# Side-chain preferences of a minibinder against biotin carboxyl carrier protein

The starting design is a 69-residue minibinder that lays a strand and a helix against the biotin carboxyl carrier protein of bacterial acetyl-CoA carboxylase. All structures and binding effects are computational predictions, not experimental measurements.

Target sequence: MDKRNRASEREAFKLIEEMLQLMESRSLVELELEHEGMRIRLKKASPVQGPQLVEYVSGTPQPATPASASPPGKAAEEGGRRVVIKSPMVGTFYRAPAPDAPPFVDVGQEIEEGQVVCIIEAMKLMNEIKSEVAGRVVEIFGENGDAVEFGQSLFAIEPR

Starting sequence: GGPYISEPLYFRIPGYGIIRVKLPVKKEDIDLDILKKYNIKFKSKEEEIEAAYNLIAYEVVLIYLRLLQ

Predicted complex (target, then binder):
């Protein structure tokens, strides 16, 4: 009997519950996620019946090792420290609105809150990325035309 | 295309590799309210629907990542 598995089971049930809540709020009837050979598939039953889950795991799932010491989600910036603007999606990084246009911002430039700093092109969409803070651009991490990932750093801003 | 959008989406997440998400959903049923917080310009209704699909899939990834932490 392994009591440690009960805590892991609680976390798995929380995940499934959150995914079911998302499916309800977004009017989804089916959701499939695959990661490292593990597959989760949730499918809601007919609206006349209560929800039913079809879930299976392919192979021997291996939980991702939390080997990184990097804090992944706590973004507690203090005033006077740098704020990093990160990509909200996978796509292609562009510093300008057109190939022959000047860049939205350059290193050393003062920017205002809500000012567009770049575009991320994803799935045929041009997504303007706006600064959440006023300040000075101290570093630009992306190059024009670079592929970027979710959470990838794009700009470092010294807030005013 | 057809009345459904079910295209698989691939998210490369640092430290976790690639997460594949597929959300079969009728185009008429997709929740477009998710788009309001991004101030995105759309050239067509089809682009608007595709954007919502991508962002909802991204929400699925975020929920999954909380399990992995």
């Amino acid at each position: 009997m392994d009591k440690r598995n009960r805590a892991s089971e609680r976390e798995a049930f929380k995940l499934i519950e959150e995914m079911l809540q998302l499916m309800e709020s977004r009017s989804l009837v089916e959701l499939e996620l695959e990661h490292e050979g593990m597959r989760i598939r949730l499918k809601k039953a007919s609206p006349v019946q209560g929800p039913q889950l079809v879930e299976y795991v392919s192979g021997t799932p291996q939980p991702a090792t939390p080997a990184s010491a990097s804090p992944p989600g706590k973004a507690a910036e203090e005033g006077g420290r740098r704020v990093v603007i990160k990509s909200p999606m996978v796509g292609t990084f562009y510093r300008a609105p057109a190939p022959d246009a000047p860049p939205f911002v350059d290193v050393g430039q003062e920017i205002e809150e809500g000012q567009v700093v770049c575009i991320i092109e994803a799935m045929k969409l041009m997504n303007e990325i706006k600064s959440e803070v006023a300040g000075r651009v101290v570093e630009i991490f992306g190059e024009n035309g670079d592929a970027v990932e979710f959470g990838q750093s794009l700009f470092a801003i010294e807030p005013r | 295309g057809g009345p459904y959008i079910s295209e698989p989406l691939y998210f490369r997440i640092p430290g976790y590799g690639i997460i594949r998400v597929k959300l079969p959903v009728k185009k008429e049923d997709i929740d477009l309210d998710i788009l309001k917080k991004y101030n995105i310009k759309f050239k067509s209704k089809e682009e608007e629907i595709e954007a919502a699909y991508n962002l909802i899939a991204y929400e699925v990834v975020l929920i999954y990542l909380r399990l992995l932490q």

The binder's second strand pairs with the target backbone at Glu32 and Glu34, setting Ile19, Val21 and Leu23 against a hydrophobic surface formed by target Leu28, Leu31 and Leu33. Its second helix covers target Leu15 and Leu22 and forms salt bridges with Glu18 and Arg26. Each candidate is compared with its parent sequence, the best design so far.

## 1. Ile63 to Val and Tyr64 to Ile

Within the binder, changing Ile63 to Val and Tyr64 to Ile decreases predicted affinity. The binder sits differently, and Val63 keeps target Leu22 but loses Glu18 and Met19. Ile64 touches target Leu31 and Leu33, lacking the tyrosine's hydrogen bond to His35 and its reach to Met38 and Ile40. Reduced coverage may explain the loss, although this pair cannot apportion it.

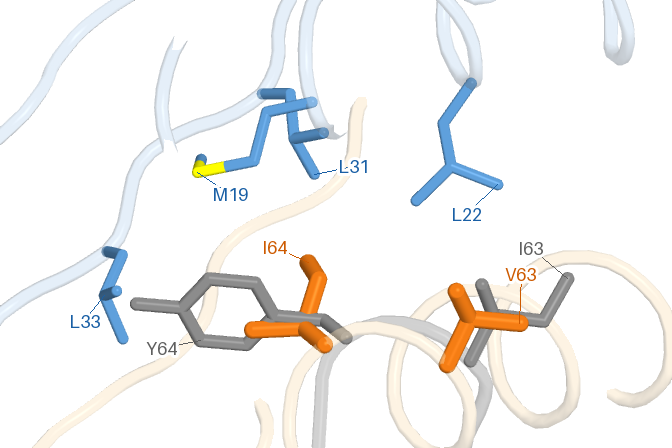
Ile63 to Val and Tyr64 to Ile, with old side chains gray, new ones orange, and target Met19, Leu22, Leu31 and Leu33 blue. The close-ups each come from a single predicted structure, whose polar contacts are dashed; the text counts only contacts that most of the models share.

## 2. Pro14 to Lys and Leu67 to Phe

When Pro14 to Lys and Leu67 to Phe are introduced, predicted binding improves, and both are carried forward. Binder position 14 has no persistent contact either way. Leu67 touches only target Leu15, whereas Phe67 also reaches target Lys14 and Glu18, suggesting that the broader ring covers this helix better.

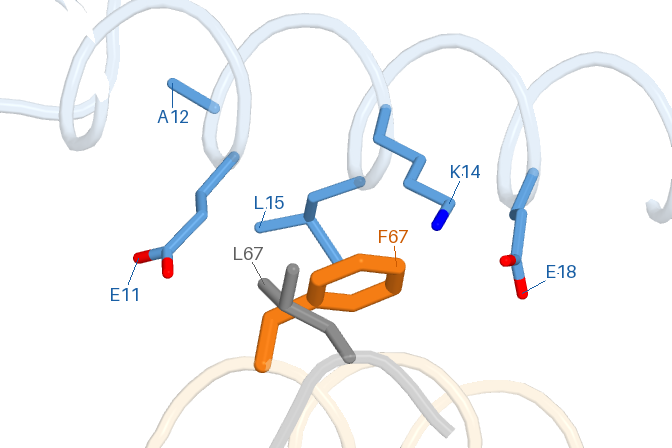
Leu67 to Phe beside target Lys14, Leu15 and Glu18.

## 3. Ile19 to Trp and Val21 to Arg

The candidate combining Ile19 to Trp with Val21 to Arg shows a large loss in predicted affinity. Both original residues rest on target Leu33, and Ile19 also meets His35. Bulk and charge may suit this surface poorly, but the candidate cannot be placed reliably, so its contacts are unknown.

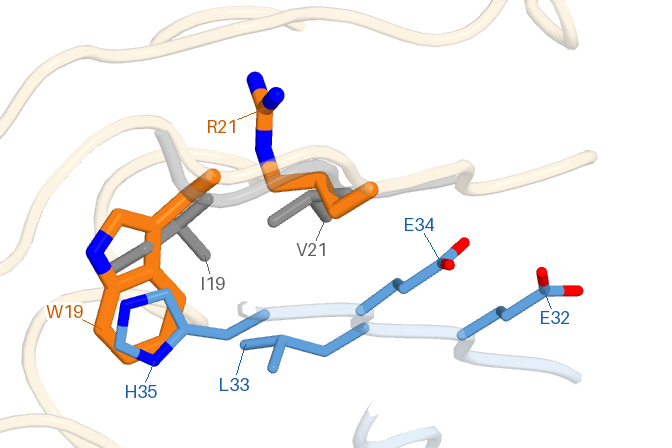
Ile19 to Trp and Val21 to Arg, overlaid on the parent pose near target Leu33 and His35.

## 4. Ile56 to Phe

Changing Ile56 to Phe leaves predicted affinity essentially unaltered. Either side chain lies against target Arg26, so the ring finds no new partner, while binder Asp31 stops packing against that arginine. The parent sequence stands.

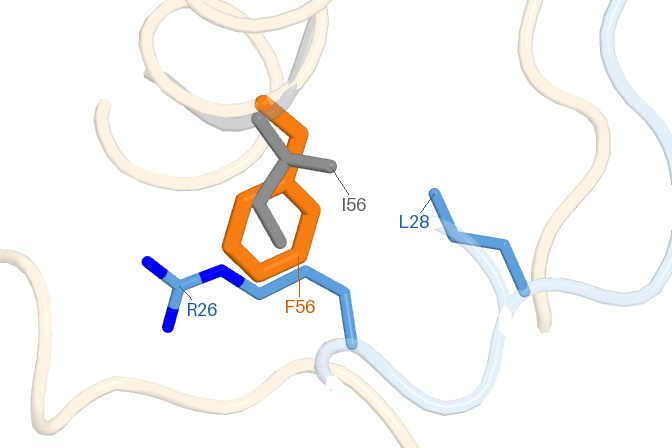
Ile56 to Phe with target Arg26 and Leu28.

## 5. Leu9 to Val and Lys14 to Pro

When Leu9 to Val and Lys14 to Pro are introduced, modelled binding holds steady, and neither is kept. Shortening residue 9 removes its contact with target Met123, and Pro14 only grazes target Met126. Both contacts appear peripheral.

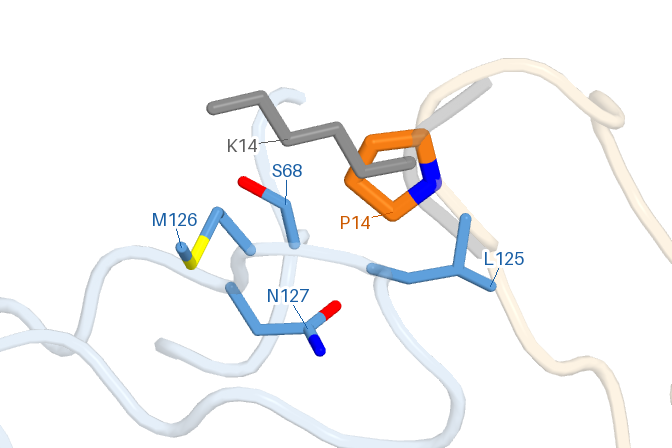
Lys14 to Pro near target Leu125, Met126 and Asn127.

## 6. Ile63 to Val

Ile63 to Val alone gives no appreciable change in computed affinity and is not retained. Valine keeps target Glu18 but loses Leu22, while binder Tyr64 gains target Met19. This tolerance points to the replacement of Tyr64 as the likelier cost in candidate 1, although the parent sequences differ.

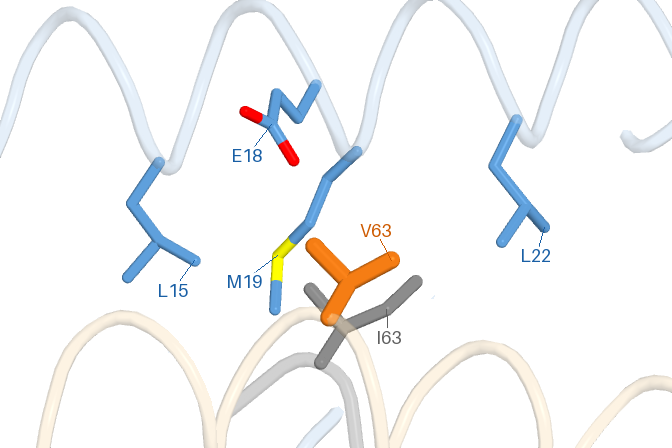
Ile63 to Val facing target Glu18, Met19 and Leu22.

## 7. Lys22 to Val and Leu23 to Arg

Changing Lys22 to Val and Leu23 to Arg decreases the binder's predicted affinity. Val22 preserves the backbone hydrogen bond to target Glu32, and Arg23 still lies against target Leu28 and Leu31. Placing a charge among these leucines is plausibly costly, but so is removing a lysine near a glutamate.

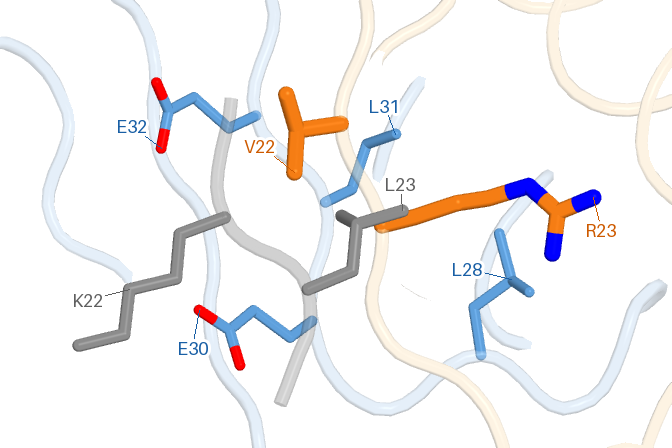
Lys22 to Val and Leu23 to Arg with target Leu28, Glu30, Leu31 and Glu32.

## 8. Leu62 to Met

With Leu62 changed to Met, predicted binding holds steady and the parent sequence remains. Leucine only brushes target Phe150 and methionine finds no lasting partner, consistent with a position at the margin of the interface.

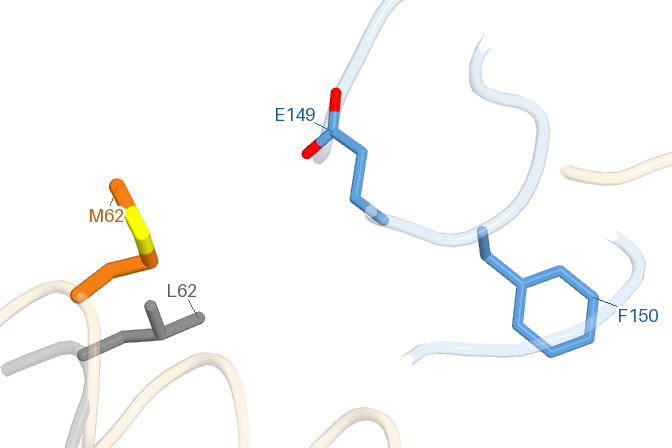
Leu62 to Met near target Glu149 and Phe150.

## 9. Pro8 to Ile and Tyr58 to Asp

The candidate with Pro8 to Ile and Tyr58 to Asp shows about the same computed affinity and is set aside. Neither residue at position 8 engages the target consistently. Asp58 gives up the tyrosine's packing against target Phe150, which therefore seems dispensable.

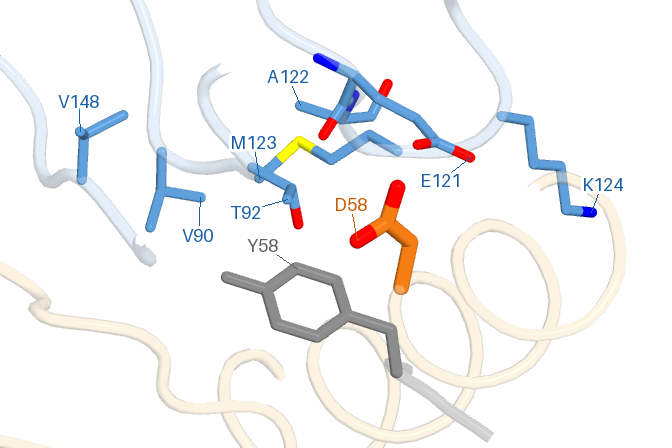
Tyr58 to Asp near target Val90, Glu121 and Met123.

## 10. Val21 to Tyr

Changing Val21 to Tyr sharply decreases predicted affinity. Valine sits against target Leu33, whereas tyrosine only skims Glu32 and Leu33. Along the same strand, binder Arg20 loses its salt bridge to target Glu34, and Leu23 leaves target Leu28. The ring is probably too large for the closely paired strands, an explanation that also fits Arg21 in candidate 3.

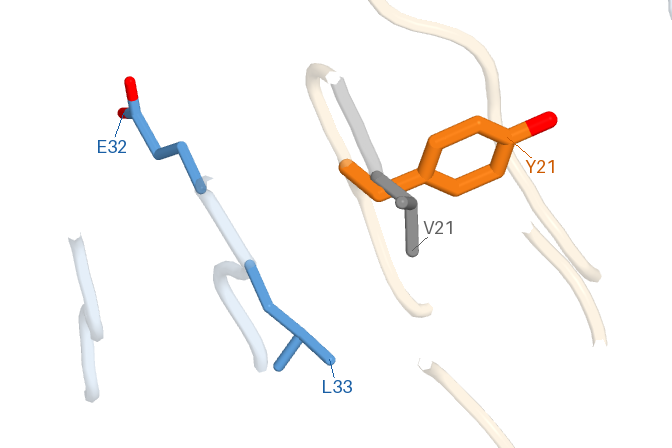
Val21 to Tyr beside target Glu32 and Leu33.

## 11. Lys14 to Asp and Tyr58 to Phe

When Lys14 to Asp and Tyr58 to Phe are introduced, modelled binding stays level, and neither is adopted. Binder position 14 remains without a stable partner despite the reversed charge. The ring at position 58 trades target Phe150 for Met123, one hydrophobic neighbor for another.

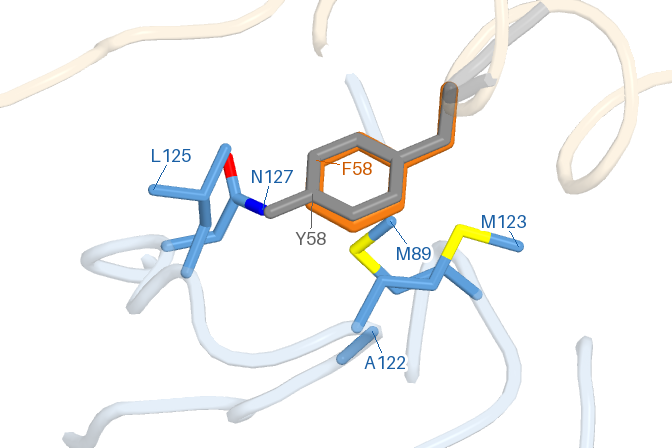
Tyr58 to Phe near target Met89, Met123 and Leu125.

## 12. Pro24 to Lys

Pro24 to Lys yields a gain in predicted affinity and joins the parent sequence. Proline merely rests against target Glu30, while lysine packs against Val29 and Glu30 and forms backbone hydrogen bonds with both. Proline has no amide hydrogen and restricts backbone geometry, so the gain probably reflects extended strand pairing more than added charge.

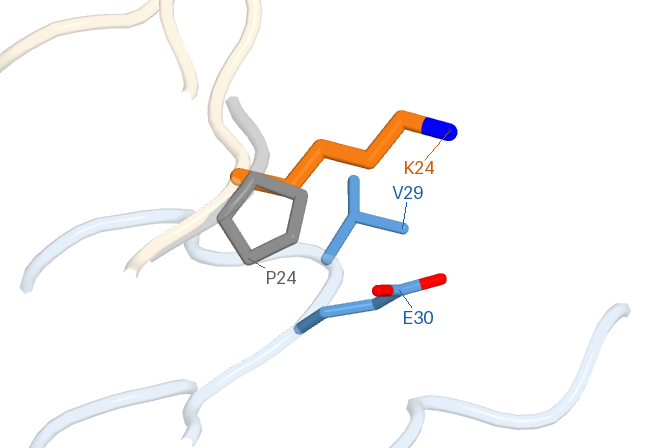
Pro24 to Lys alongside target Val29 and Glu30.

## 13. Phe42 to Leu

Changing Phe42 to Leu does not noticeably alter predicted affinity, and phenylalanine stays. This loop position loses target Phe150, and binder Lys37 approaches the similarly charged target Arg26. Binder Tyr64 meanwhile picks up target Leu15, which may compensate.

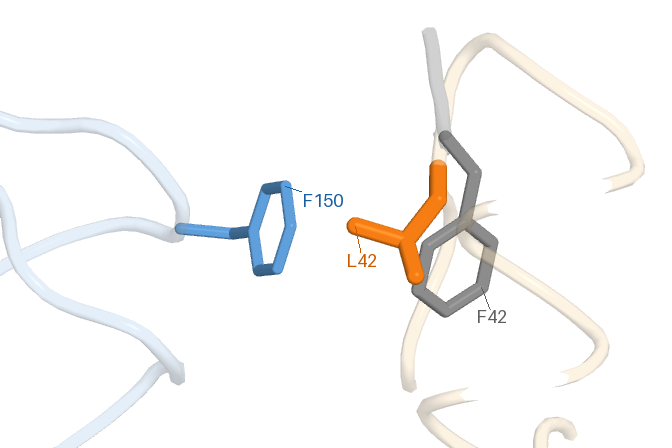
Phe42 to Leu with target Phe150.

## 14. Ile34 to Asp and Ala51 to Met

When Ile34 to Asp and Ala51 to Met are introduced, computed binding holds steady, so the parent sequence stands. Asp34 replaces packing against target Arg26 with a salt bridge, but binder Asp31 loses its own, suggesting a simple exchange of partners. Met51 reaches target Met89 and Phe150, which alanine does not, without evident net benefit.

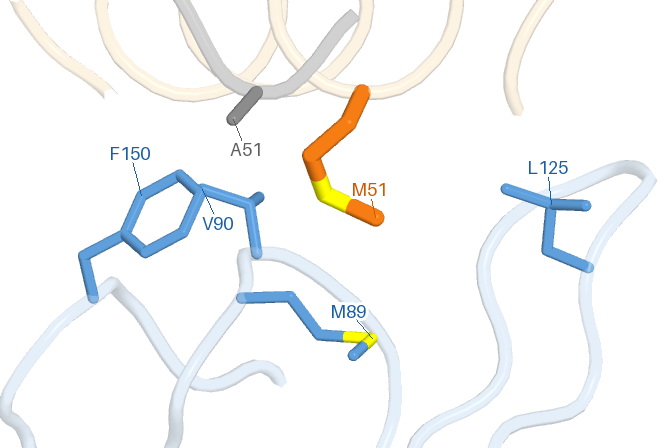
Ala51 to Met near target Met89 and Phe150.

## 15. Lys14 to Pro

Lys14 to Pro alone produces no real change in predicted affinity, and lysine remains. Proline makes only glancing contact with target Glu128, where lysine has no steady partner. This indifference implies that Phe67 supplies the gain in candidate 2.

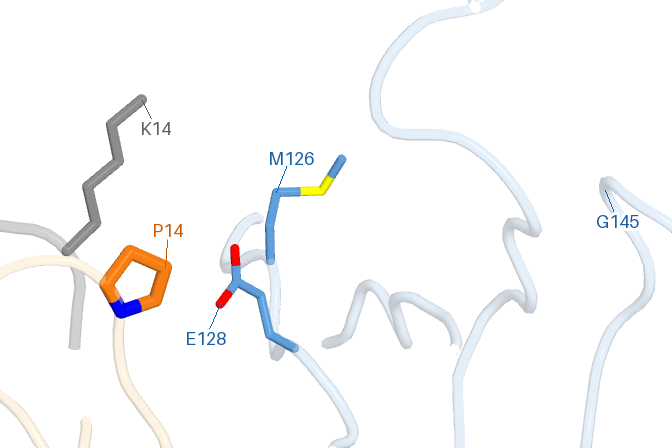
Lys14 to Pro near target Met126, Glu128 and Gly145.

## 16. Leu23 to Ala

Changing Leu23 to Ala leaves modelled affinity about the same and is not carried forward. Alanine keeps target Leu28 but loses Leu31, and binder Ile19 and Val21 slip off target Leu33. The contacts do not readily explain this tolerance, but losing leucine now seems insufficient to account for candidate 7.

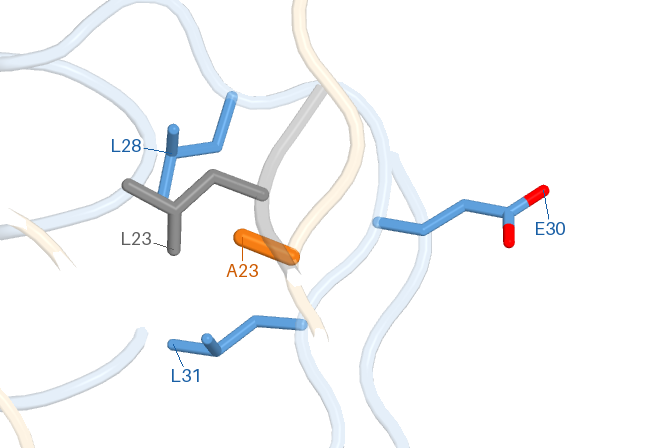
Leu23 to Ala with target Leu28, Glu30 and Leu31.

## 17. Val25 to Ser

When Val25 becomes Ser, predicted binding holds steady, and valine is retained. Packing against target Leu28 gives way to a hydrogen bond with the backbone of target Ser27, apparently an even trade for this loop.

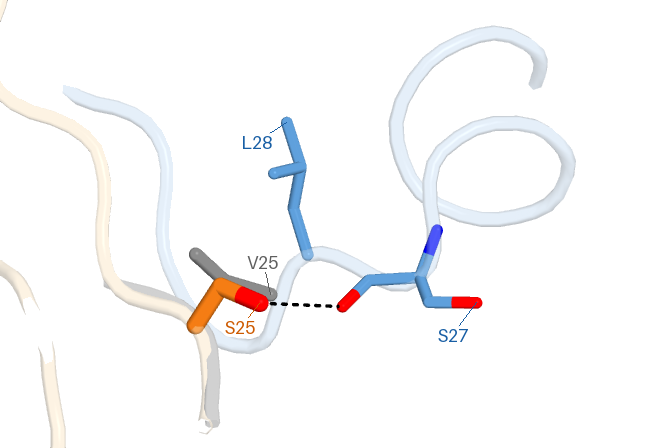
Val25 to Ser beside target Ser27 and Leu28.

## The best design and what the target favors

Candidate 12 is the best overall. It carries Pro14 to Lys, Pro24 to Lys and Leu67 to Phe, and its predicted binding is far better than that of the starting design, with a confidently modelled interface.

Final sequence: GGPYISEPLYFRIKGYGIIRVKLKVKKEDIDLDILKKYNIKFKSKEEEIEAAYNLIAYEVVLIYLRFLQ

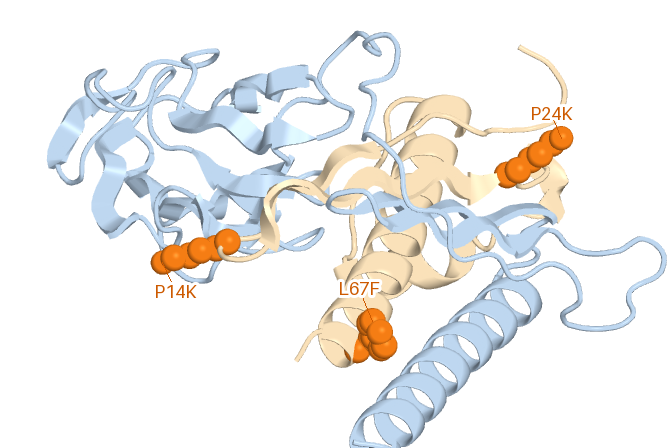
The final complex, with the target pale blue, the binder pale orange and side chains that differ from the start as orange spheres.

The predictions favor a binder strand that pairs with target Val29 through Glu34, using the backbone at positions 20, 22 and 24. Position 24 does better with lysine than proline, probably because its backbone is free to pair, and position 21 favors compact, hydrophobic valine opposite target Leu33. On the binder helix, the evidence supports aromatic residues: Tyr64 hydrogen bonding to target His35, and Phe67 covering target Leu15. Binder Glu59 and Arg66 retain salt bridges to target Arg26 and Glu18, although neither is tested.

Binder positions 14, 25, 42, 56, 58, 62 and 63 tolerate the substitutions tried. The predictions argue most clearly against bulk at position 21 and, less certainly because the changes are paired, against arginine at position 23 or a smaller aliphatic residue in place of Tyr64.